# Substitutions in a minibinder against Atr9

The starting design was a 72-residue minibinder that laid two helices across the loops and strands of the bacterial protein Atr9.

Target sequence: MVLARKTFKTGIDINYKAKIGYGLYIGHGGPLIINGSAIIGNNCNFSQFTTIGSLSNNAAIIEDNVYIGPQVCILENVRIGTGAMIGAGSIVTKNVEKNKVVVGNPAKAIKDVNIDVINNKWIKY

Starting binder: QSEEELKRMSLANMERILQMNIRRMRERAARDPNLSPEAQREARDSIQEVIEYMRRYGGAAEADAVQAALDQ

Here is the predicted structure of the unmutated complex.
């Protein structure tokens, strides 16, 4: 990933107090806002126009290997389980179990994630 | 960036996402005559929850705009 892309992407705003693991991938596009109280695990993949915010200091806990699609709103006081995938445009107001694909408003599980789906979302050759 | 700027940006993004979801909710209701009243109520309730969250933490203008759109 080339650092020069961050200088062209106004609105990528990650508070340095956020605890972020290794391997975070940030897609291209518009604003991505991550509150400093967020805890983010390893190898997550976040898309543009998504807010992992807290208007207090209790932002979401995002476990490992989570994919978050574009234009997702994740409220505070939720935990997103390891390997979960959050579909574009979802409103997440409750915990998401590990390895679930959730979509919609409100976000609801529609199926289980498997390794092939994750590989197709994050690695395209 | 200051904490206040981050807050304003978060509120703006939340408003944008909620406006999009209101539009989607209405389009779904218009196109699906079998959409249950409970599904419609759940969608409205989740939007309402975010509106109230925004209002609690200083986003009254943004919350009012979304509330007006939701109530149309």
């Amino acid at each position: 990933m080339v650092l020069a892309r961050k200088t062209f992407k106004t609105g990528i705003d990650i508070n340095y107090k956020a605890k972020i693991g290794y391997g975070l991938y940030i897609g291209h596009g518009g604003p991505l806002i991550i509150n400093g109280s967020a805890i983010i695990g390893n190898n997550c993949n976040f898309s543009q126009f998504t807010t992992i915010g807290s208007l207090s200091n209790n932002a979401a806990i995002i476990e490992d290997n989570v994919y978050i699609g574009p234009q997702v709103c994740i409220l505070e006081n939720v935990r997103i389980g390891t390997g979960a995938m959050i579909g574009a445009g979802s409103i997440v107001t409750k915990n998401v179990e590990k390895n679930k694909v959730v979509v919609g408003n409100p976000a609801k599980a529609i199926k289980d994630v498997n390794i092939d789906v994750i590989n197709n979302k994050w690695i395209k050759y | 960036q200051s904490e206040e700027e981050l807050k304003r940006m978060s509120l703006a993004n939340m408003e944008r996402i909620l406006q999009m979801n209101i539009r989607r909710m209405r389009e779904r209701a218009a196109r699906d005559p079998n959409l249950s009243p409970e599904a419609q109520r759940e969608a409205r309730d989740s939007i309402q929850e975010v509106i109230e969250y925004m209002r609690r933490y200083g986003g009254a203008a943004e919350a009012d705009a979304v509330q007006a759109a939701l109530d149309q």

On binder helix 1, Asn13 hydrogen-bonded to target Thr51, Ile17 rested on target Gln71 and Cys73, and Asn21 bonded to the backbone of target Gly89. Helix 2 ran from Glu42 and Ser46, beside target Pro106, to Tyr53 and Tyr57, beside target Leu55.

All structures and outcomes here are computer predictions, not measurements. Each trial was compared with the parent, the best design up to that point.

## Trial 1: M20H and N21I

M20H with N21I reduced predicted binding. Binder Met20 had touched target Gln71, and Asn21 had bonded to the backbone of target Gly89. An isoleucine side chain cannot make that bond, a possible cost, but the variant could not be placed reliably.

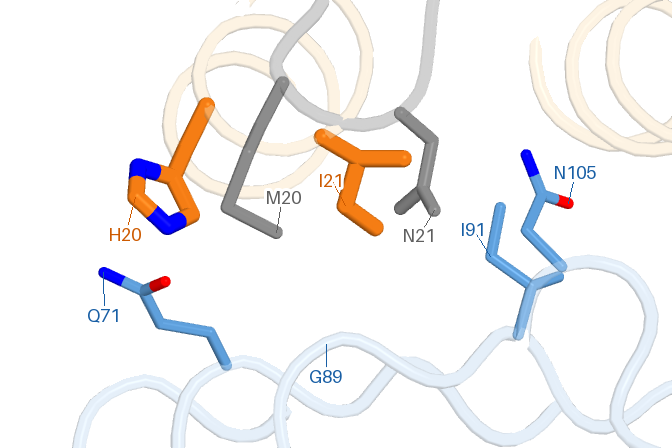
M20H and N21I near target Gln71, Gly89 and Ile91, with old side chains gray, new ones orange and target residues blue. Here and below, any dashes link polar atoms that lie close in one sampled model; only those that persist from model to model count as bonds in the text.

## Trial 2: S46T

With S46T, the modelled interface improved. Serine had hydrogen-bonded to target Asn105 and touched Pro106. Threonine gave up the bond but nestled against target Ile91, Asn105 and Pro106, suggesting that its extra methyl group suited this partly nonpolar patch. S46T was carried forward.

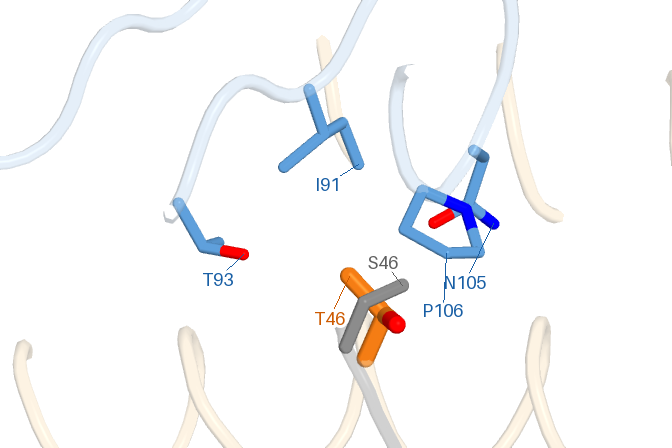
S46T beside target Ile91, Asn105 and Pro106.

## Trial 3: E42N and Y57N

E42N and Y57N together ranked far worse. Binder Glu42 had formed a salt bridge with target Lys108, and Tyr57 had leaned on target Leu55. Asparagine offers neither charge nor a ring, so either loss could have mattered, though the new contacts were uncertain.

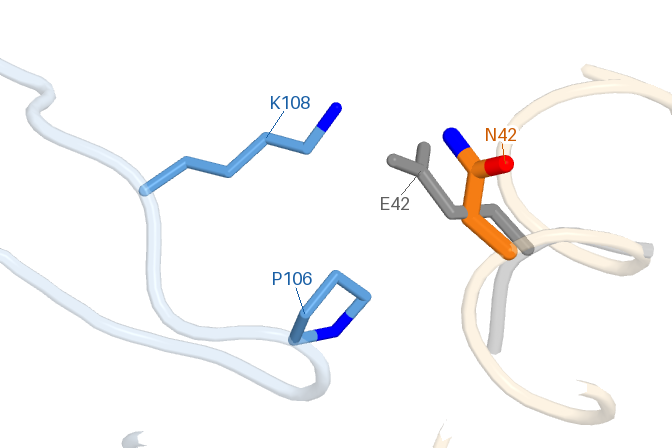
E42N overlaid on the parent's pose, near target Pro106 and Lys108.

## Trial 4: N21A and T46S

Predicted affinity decreased with N21A and T46S. Binder Ala21 still touched target Ile91 but lacked the bond to Gly89. Binder Ser46 regained its bond to target Asn105 while losing Ile91. Given trial 2, the reversion alone might explain the decline.

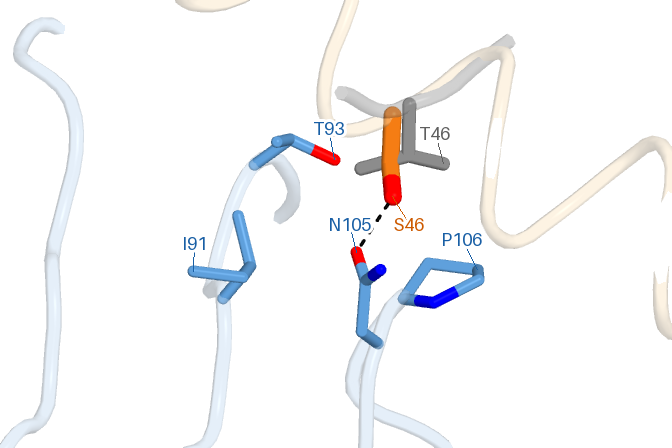
T46S beside target Ile91, Asn105 and Pro106.

## Trial 5: T46H and Y53H

T46H plus Y53H was far less likely to bind, by the model, and had no dependable placement. Histidine may have crowded binder Thr46's site by target Pro106, or poorly replaced binder Tyr53 against the hydrophobic target residues Leu55 and Leu75.

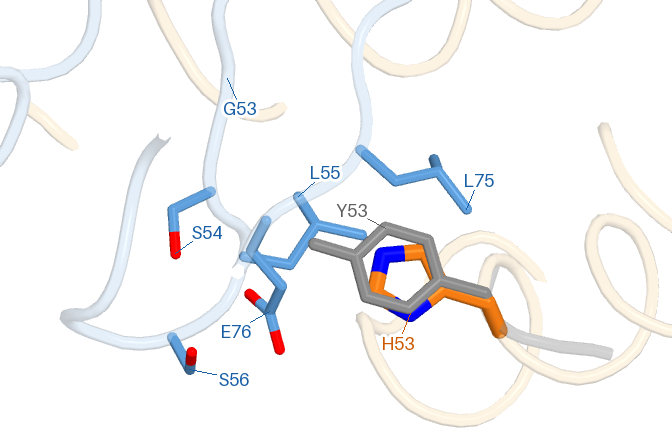
Y53H overlaid on the parent's pose, near target Leu55, Leu75 and Glu76.

## Trial 6: R16A and I17F

Under R16A and I17F, the modelled interface deteriorated sharply. Alanine removed the long side chain lying against target Phe49, while phenylalanine may have been too bulky for isoleucine's place on target Gln71 and Cys73. The pose was too uncertain to check either idea.

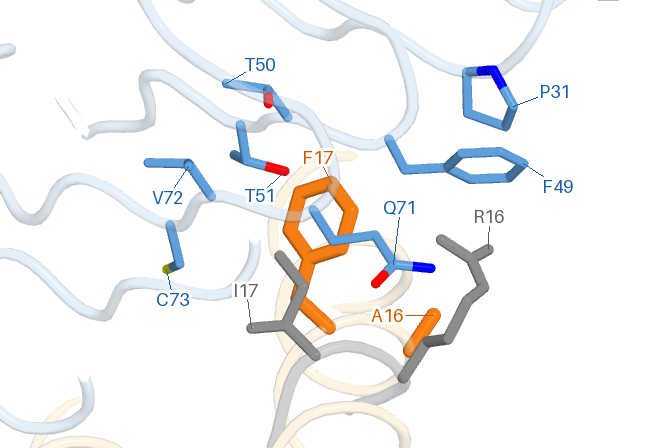
R16A and I17F near target Phe49, Gln71 and Cys73.

## Trial 7: L18F and M20S

L18F with M20S greatly reduced predicted binding. Binder Leu18 had only grazed target Ile91, whereas Met20 had contacted target Gln71 and Gly89. Added bulk at the first site or lost reach at the second could be responsible, but no trustworthy structure emerged.

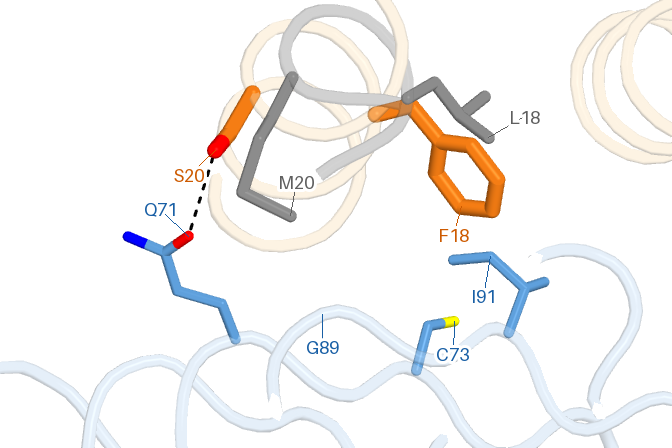
L18F and M20S near target Gln71, Gly89 and Ile91.

## Trial 8: K7E and I47T

K7E and I47T left predicted binding essentially unchanged. Binder position 7 touched target Leu55 with either charge. Binder Thr47 gained a hydrogen bond to target Asn105, but binder Ala43 and Asn13 each lost a bond, so gains and losses may have cancelled. The parent was retained.

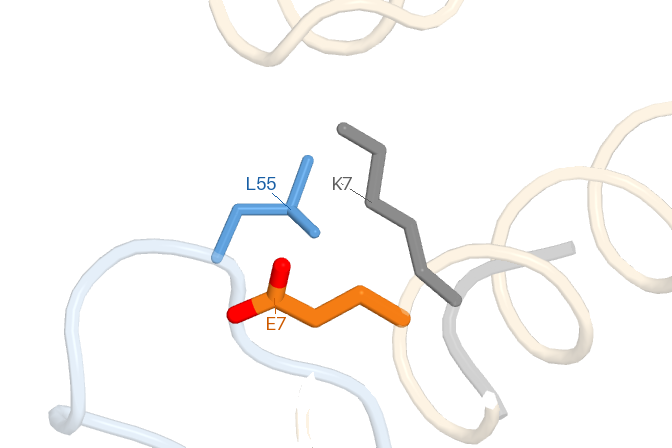
K7E beside target Leu55.

## Trial 9: I17Q and A43M

The I17Q and A43M variant ranked worse. Binder Gln17 added hydrogen bonds to the backbone of target Phe49 and Val72, and Met43 settled against target Asn105, but binder Asn13 lost its own bond to target Phe49. The new bonds perhaps failed to repay the cost of stripping water from glutamine.

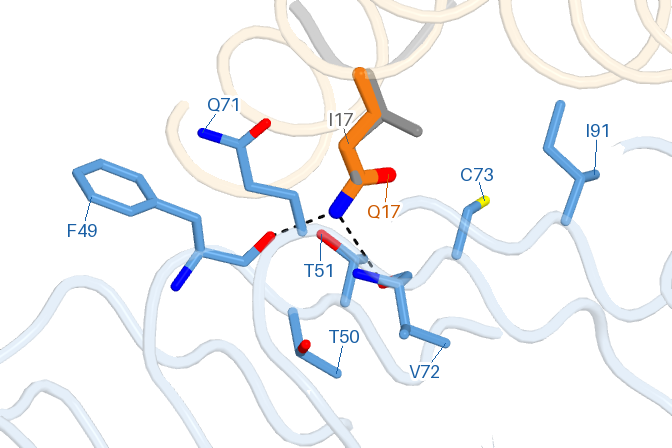
I17Q among target Phe49, Gln71, Val72 and Cys73.

## Trial 10: E49I and Y53F

E49I and Y53F increased predicted affinity. Binder position 49 remained marginal to the interface. Binder Phe53 gave up tyrosine's hydrogen bonds to target Glu76 and the Leu55 backbone, and lay against target Gly53, Ser54, Leu55 and Leu75. Without its hydroxyl, the ring may have seated more snugly. Both substitutions were kept.

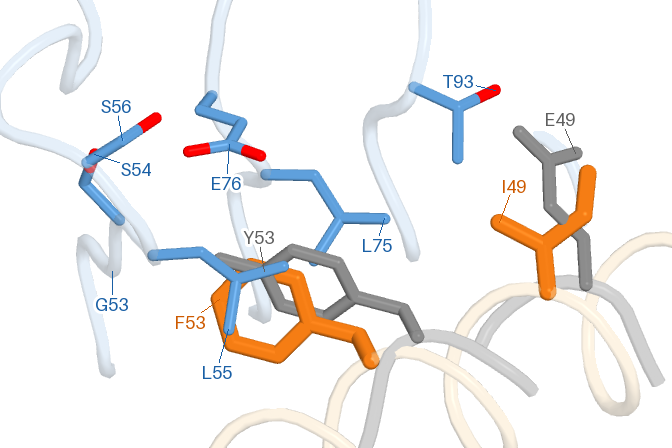
E49I and Y53F near target Gly53, Leu55, Leu75 and Thr93.

## Trial 11: T46S and F53Y

The reversions T46S and F53Y ranked far worse. Binder Ser46 bonded to target Asn105 but lost Ile91 and Pro106. Binder Tyr53 bonded to the backbone of target Glu76, while Asn13 lost its bond to target Thr51. The new polar contacts apparently did not compensate.

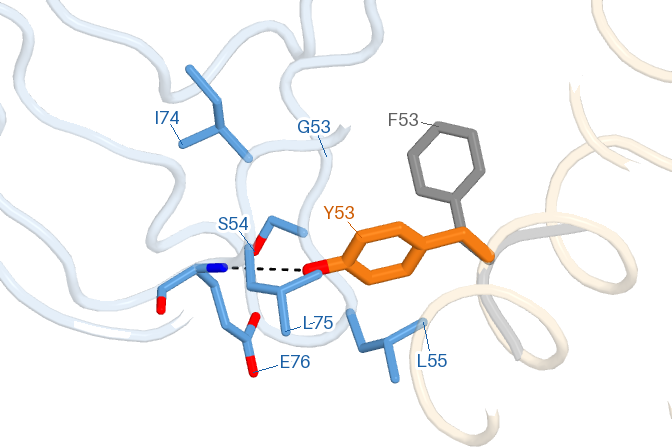
F53Y near target Leu55, Leu75 and Glu76, with the parent overlaid on the new pose.

## Trial 12: N13Q

N13Q alone reduced predicted binding. Glutamine kept asparagine's contacts with target Phe49 and Thr51, and also reached Pro31 and bonded to the Thr50 backbone. These contacts do not explain the decline, although a longer, more flexible side chain may cost more to hold still.

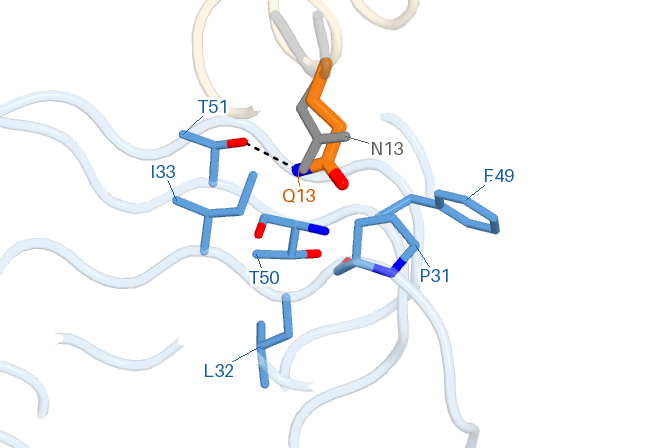
N13Q among target Pro31, Phe49, Thr50 and Thr51.

## Trial 13: M20L and T46S

With M20L and T46S, predicted affinity decreased steeply. Binder Leu20 scarcely reached target Gln71 and lost Gly89, while Ser46 retained only target Pro106. Contact thinned on both helices, which plausibly explains the size of the drop.

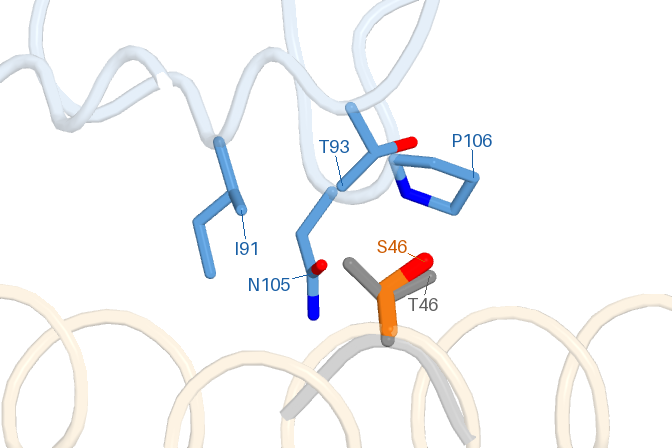
T46S near target Ile91, Asn105 and Pro106.

## Trial 14: N13Q and T46Y

N13Q with T46Y made binding far less likely, by the model, and left the arrangement unresolved. Glutamine had already been unfavorable alone, and tyrosine was probably too large for threonine's niche among target Ile91, Asn105 and Pro106.

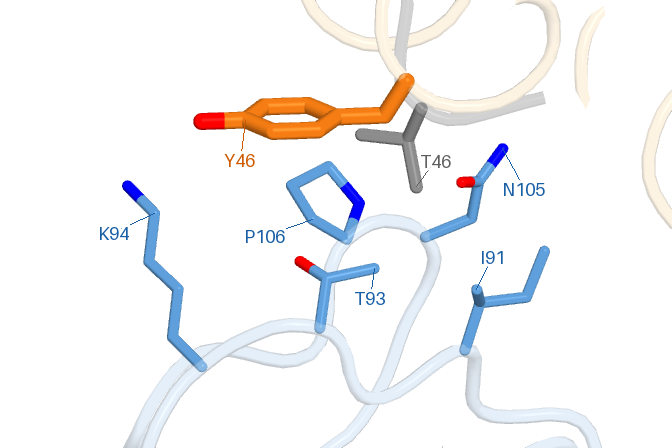
T46Y overlaid on the parent's pose, near target Ile91, Asn105 and Pro106.

## Trial 15: N13Q and I47V

N13Q and I47V caused the modelled interface to deteriorate greatly. Binder Gln13 again reached target Pro31 and Thr50, and Val47, like isoleucine, made only glancing contact. Binder Phe53 lost touch with target Gly53, but these changes hardly account for so large a fall.

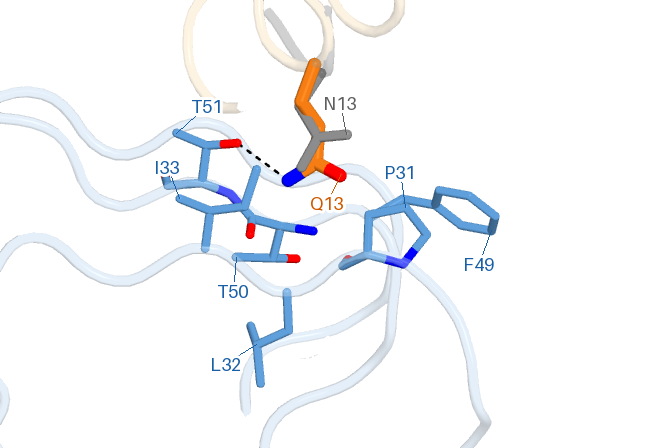
N13Q among target Pro31, Ile33, Phe49, Thr50 and Thr51.

## Trial 16: S10T and M20N

S10T and M20N improved predicted binding. Binder Thr10 only brushed target Ile33 and Thr51, while Asn20 replaced methionine's packing with a hydrogen bond to target Gln71. Binder Asn13 also regained its bond to the target Phe49 backbone, and Met14 met target Thr51 and Cys73. Pairing two amides may have helped, but neither substitution was tested alone. Both entered the parent.

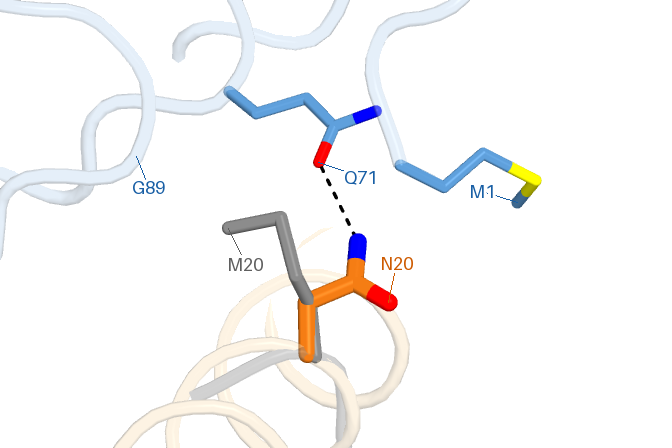
M20N beside target Gln71 and Gly89.

## Trial 17: F53Y

F53Y by itself ranked far worse. Tyrosine bonded to target Glu76 and the Leu55 backbone but left Gly53 and Ser54, and binder Asn13 lost its bond to target Phe49. This isolated the preference for phenylalanine: accommodating the hydroxyl seemingly shifted the ring and disturbed the other helix.

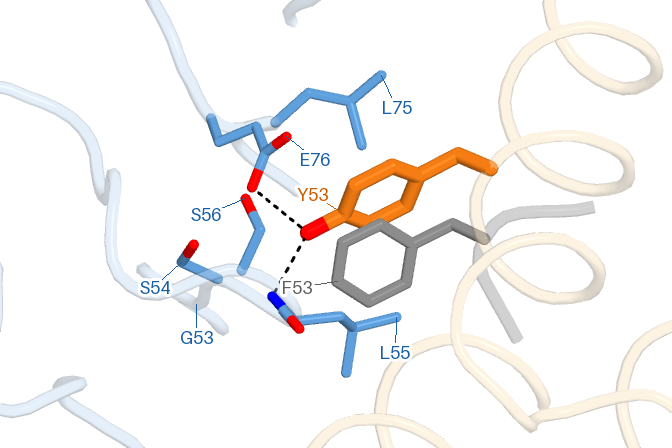
F53Y among target Gly53, Ser54, Leu55, Leu75 and Glu76.

## Trial 18: R23K and E42A

After R23K and E42A, predicted binding was greatly reduced, with no reliable pose. Binder Arg23 had made no lasting target contact, whereas Glu42 had touched target Pro106 and paired with Lys108. Losing that salt bridge is the likelier cause, though it was not isolated.

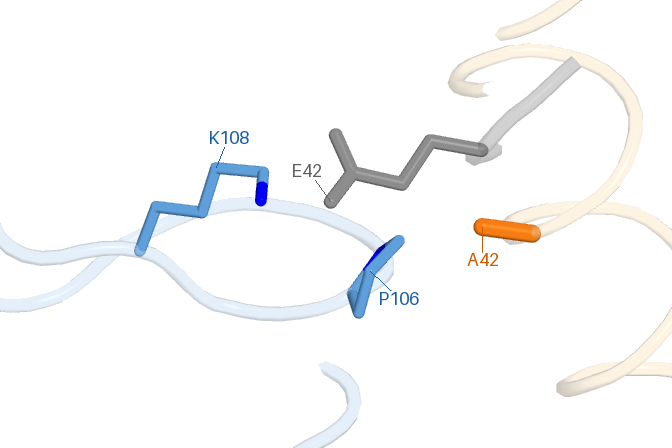
E42A near target Pro106 and Lys108.

## Trial 19: N13Q and T46S

Combining N13Q and T46S sharply decreased predicted affinity. Binder Asn13 had bonded to target Phe49 and Thr51, and Thr46 had filled the patch by target Ile91. The variant's contacts could not be assigned, but it probably weakened an anchor on each helix.

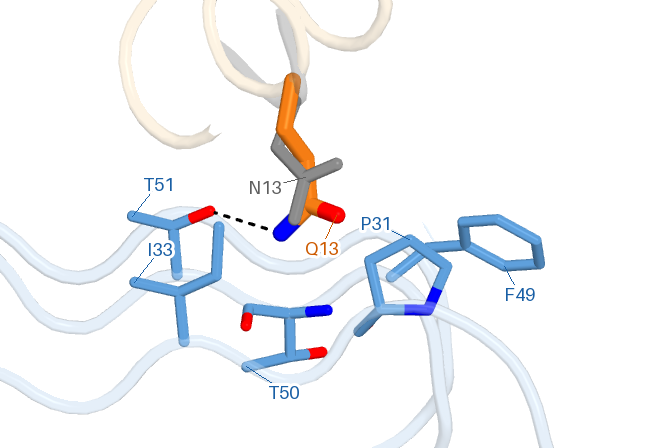
N13Q near target Phe49, Thr50 and Thr51.

## The final design

The best design came from trial 16. It carried S10T, M20N, S46T, E49I and Y53F, ranked far better than the start, and had a confidently predicted interface.

Final binder: QSEEELKRMTLANMERILQNNIRRMRERAARDPNLSPEAQREARDTIQIVIEFMRRYGGAAEADAVQAALDQ

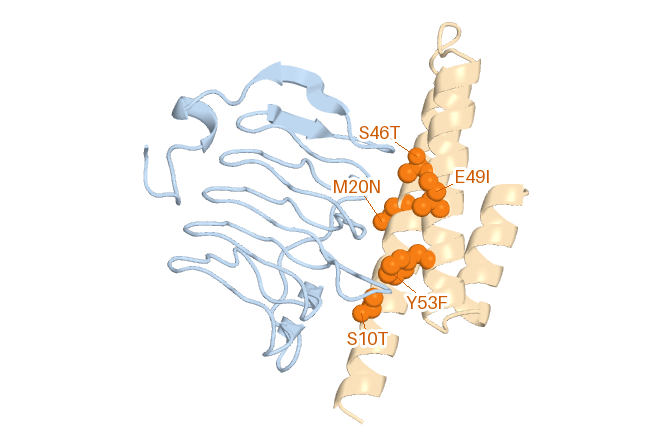
The final complex, with Atr9 pale blue, the binder pale orange and substituted side chains as orange spheres.

## What Atr9 wants from a binder

The predictions most clearly favor three binder residues, each supported by a single substitution: threonine over serine at 46, against target Ile91, Asn105 and Pro106; phenylalanine over tyrosine at 53, against target Leu55 and Leu75; and asparagine over glutamine at 13, bonding to target Thr51 and the Phe49 backbone.

Paired substitutions give more tentative support to a compact hydrophobic side chain at binder position 17, short amides at 20 and 21 for target Gln71 and Gly89, and an acid at 42 for target Lys108. They also suggest keeping binder Arg16 on target Phe49 and binder Tyr57 on target Leu55.

The predictions disfavor variants with rings at binder positions 17 or 46, or without the charge at 42. They also caution against adding hydrogen bonds for their own sake: at both 46 and 53, the preferred side chain gave up hydrogen bonding and made broader packing contact.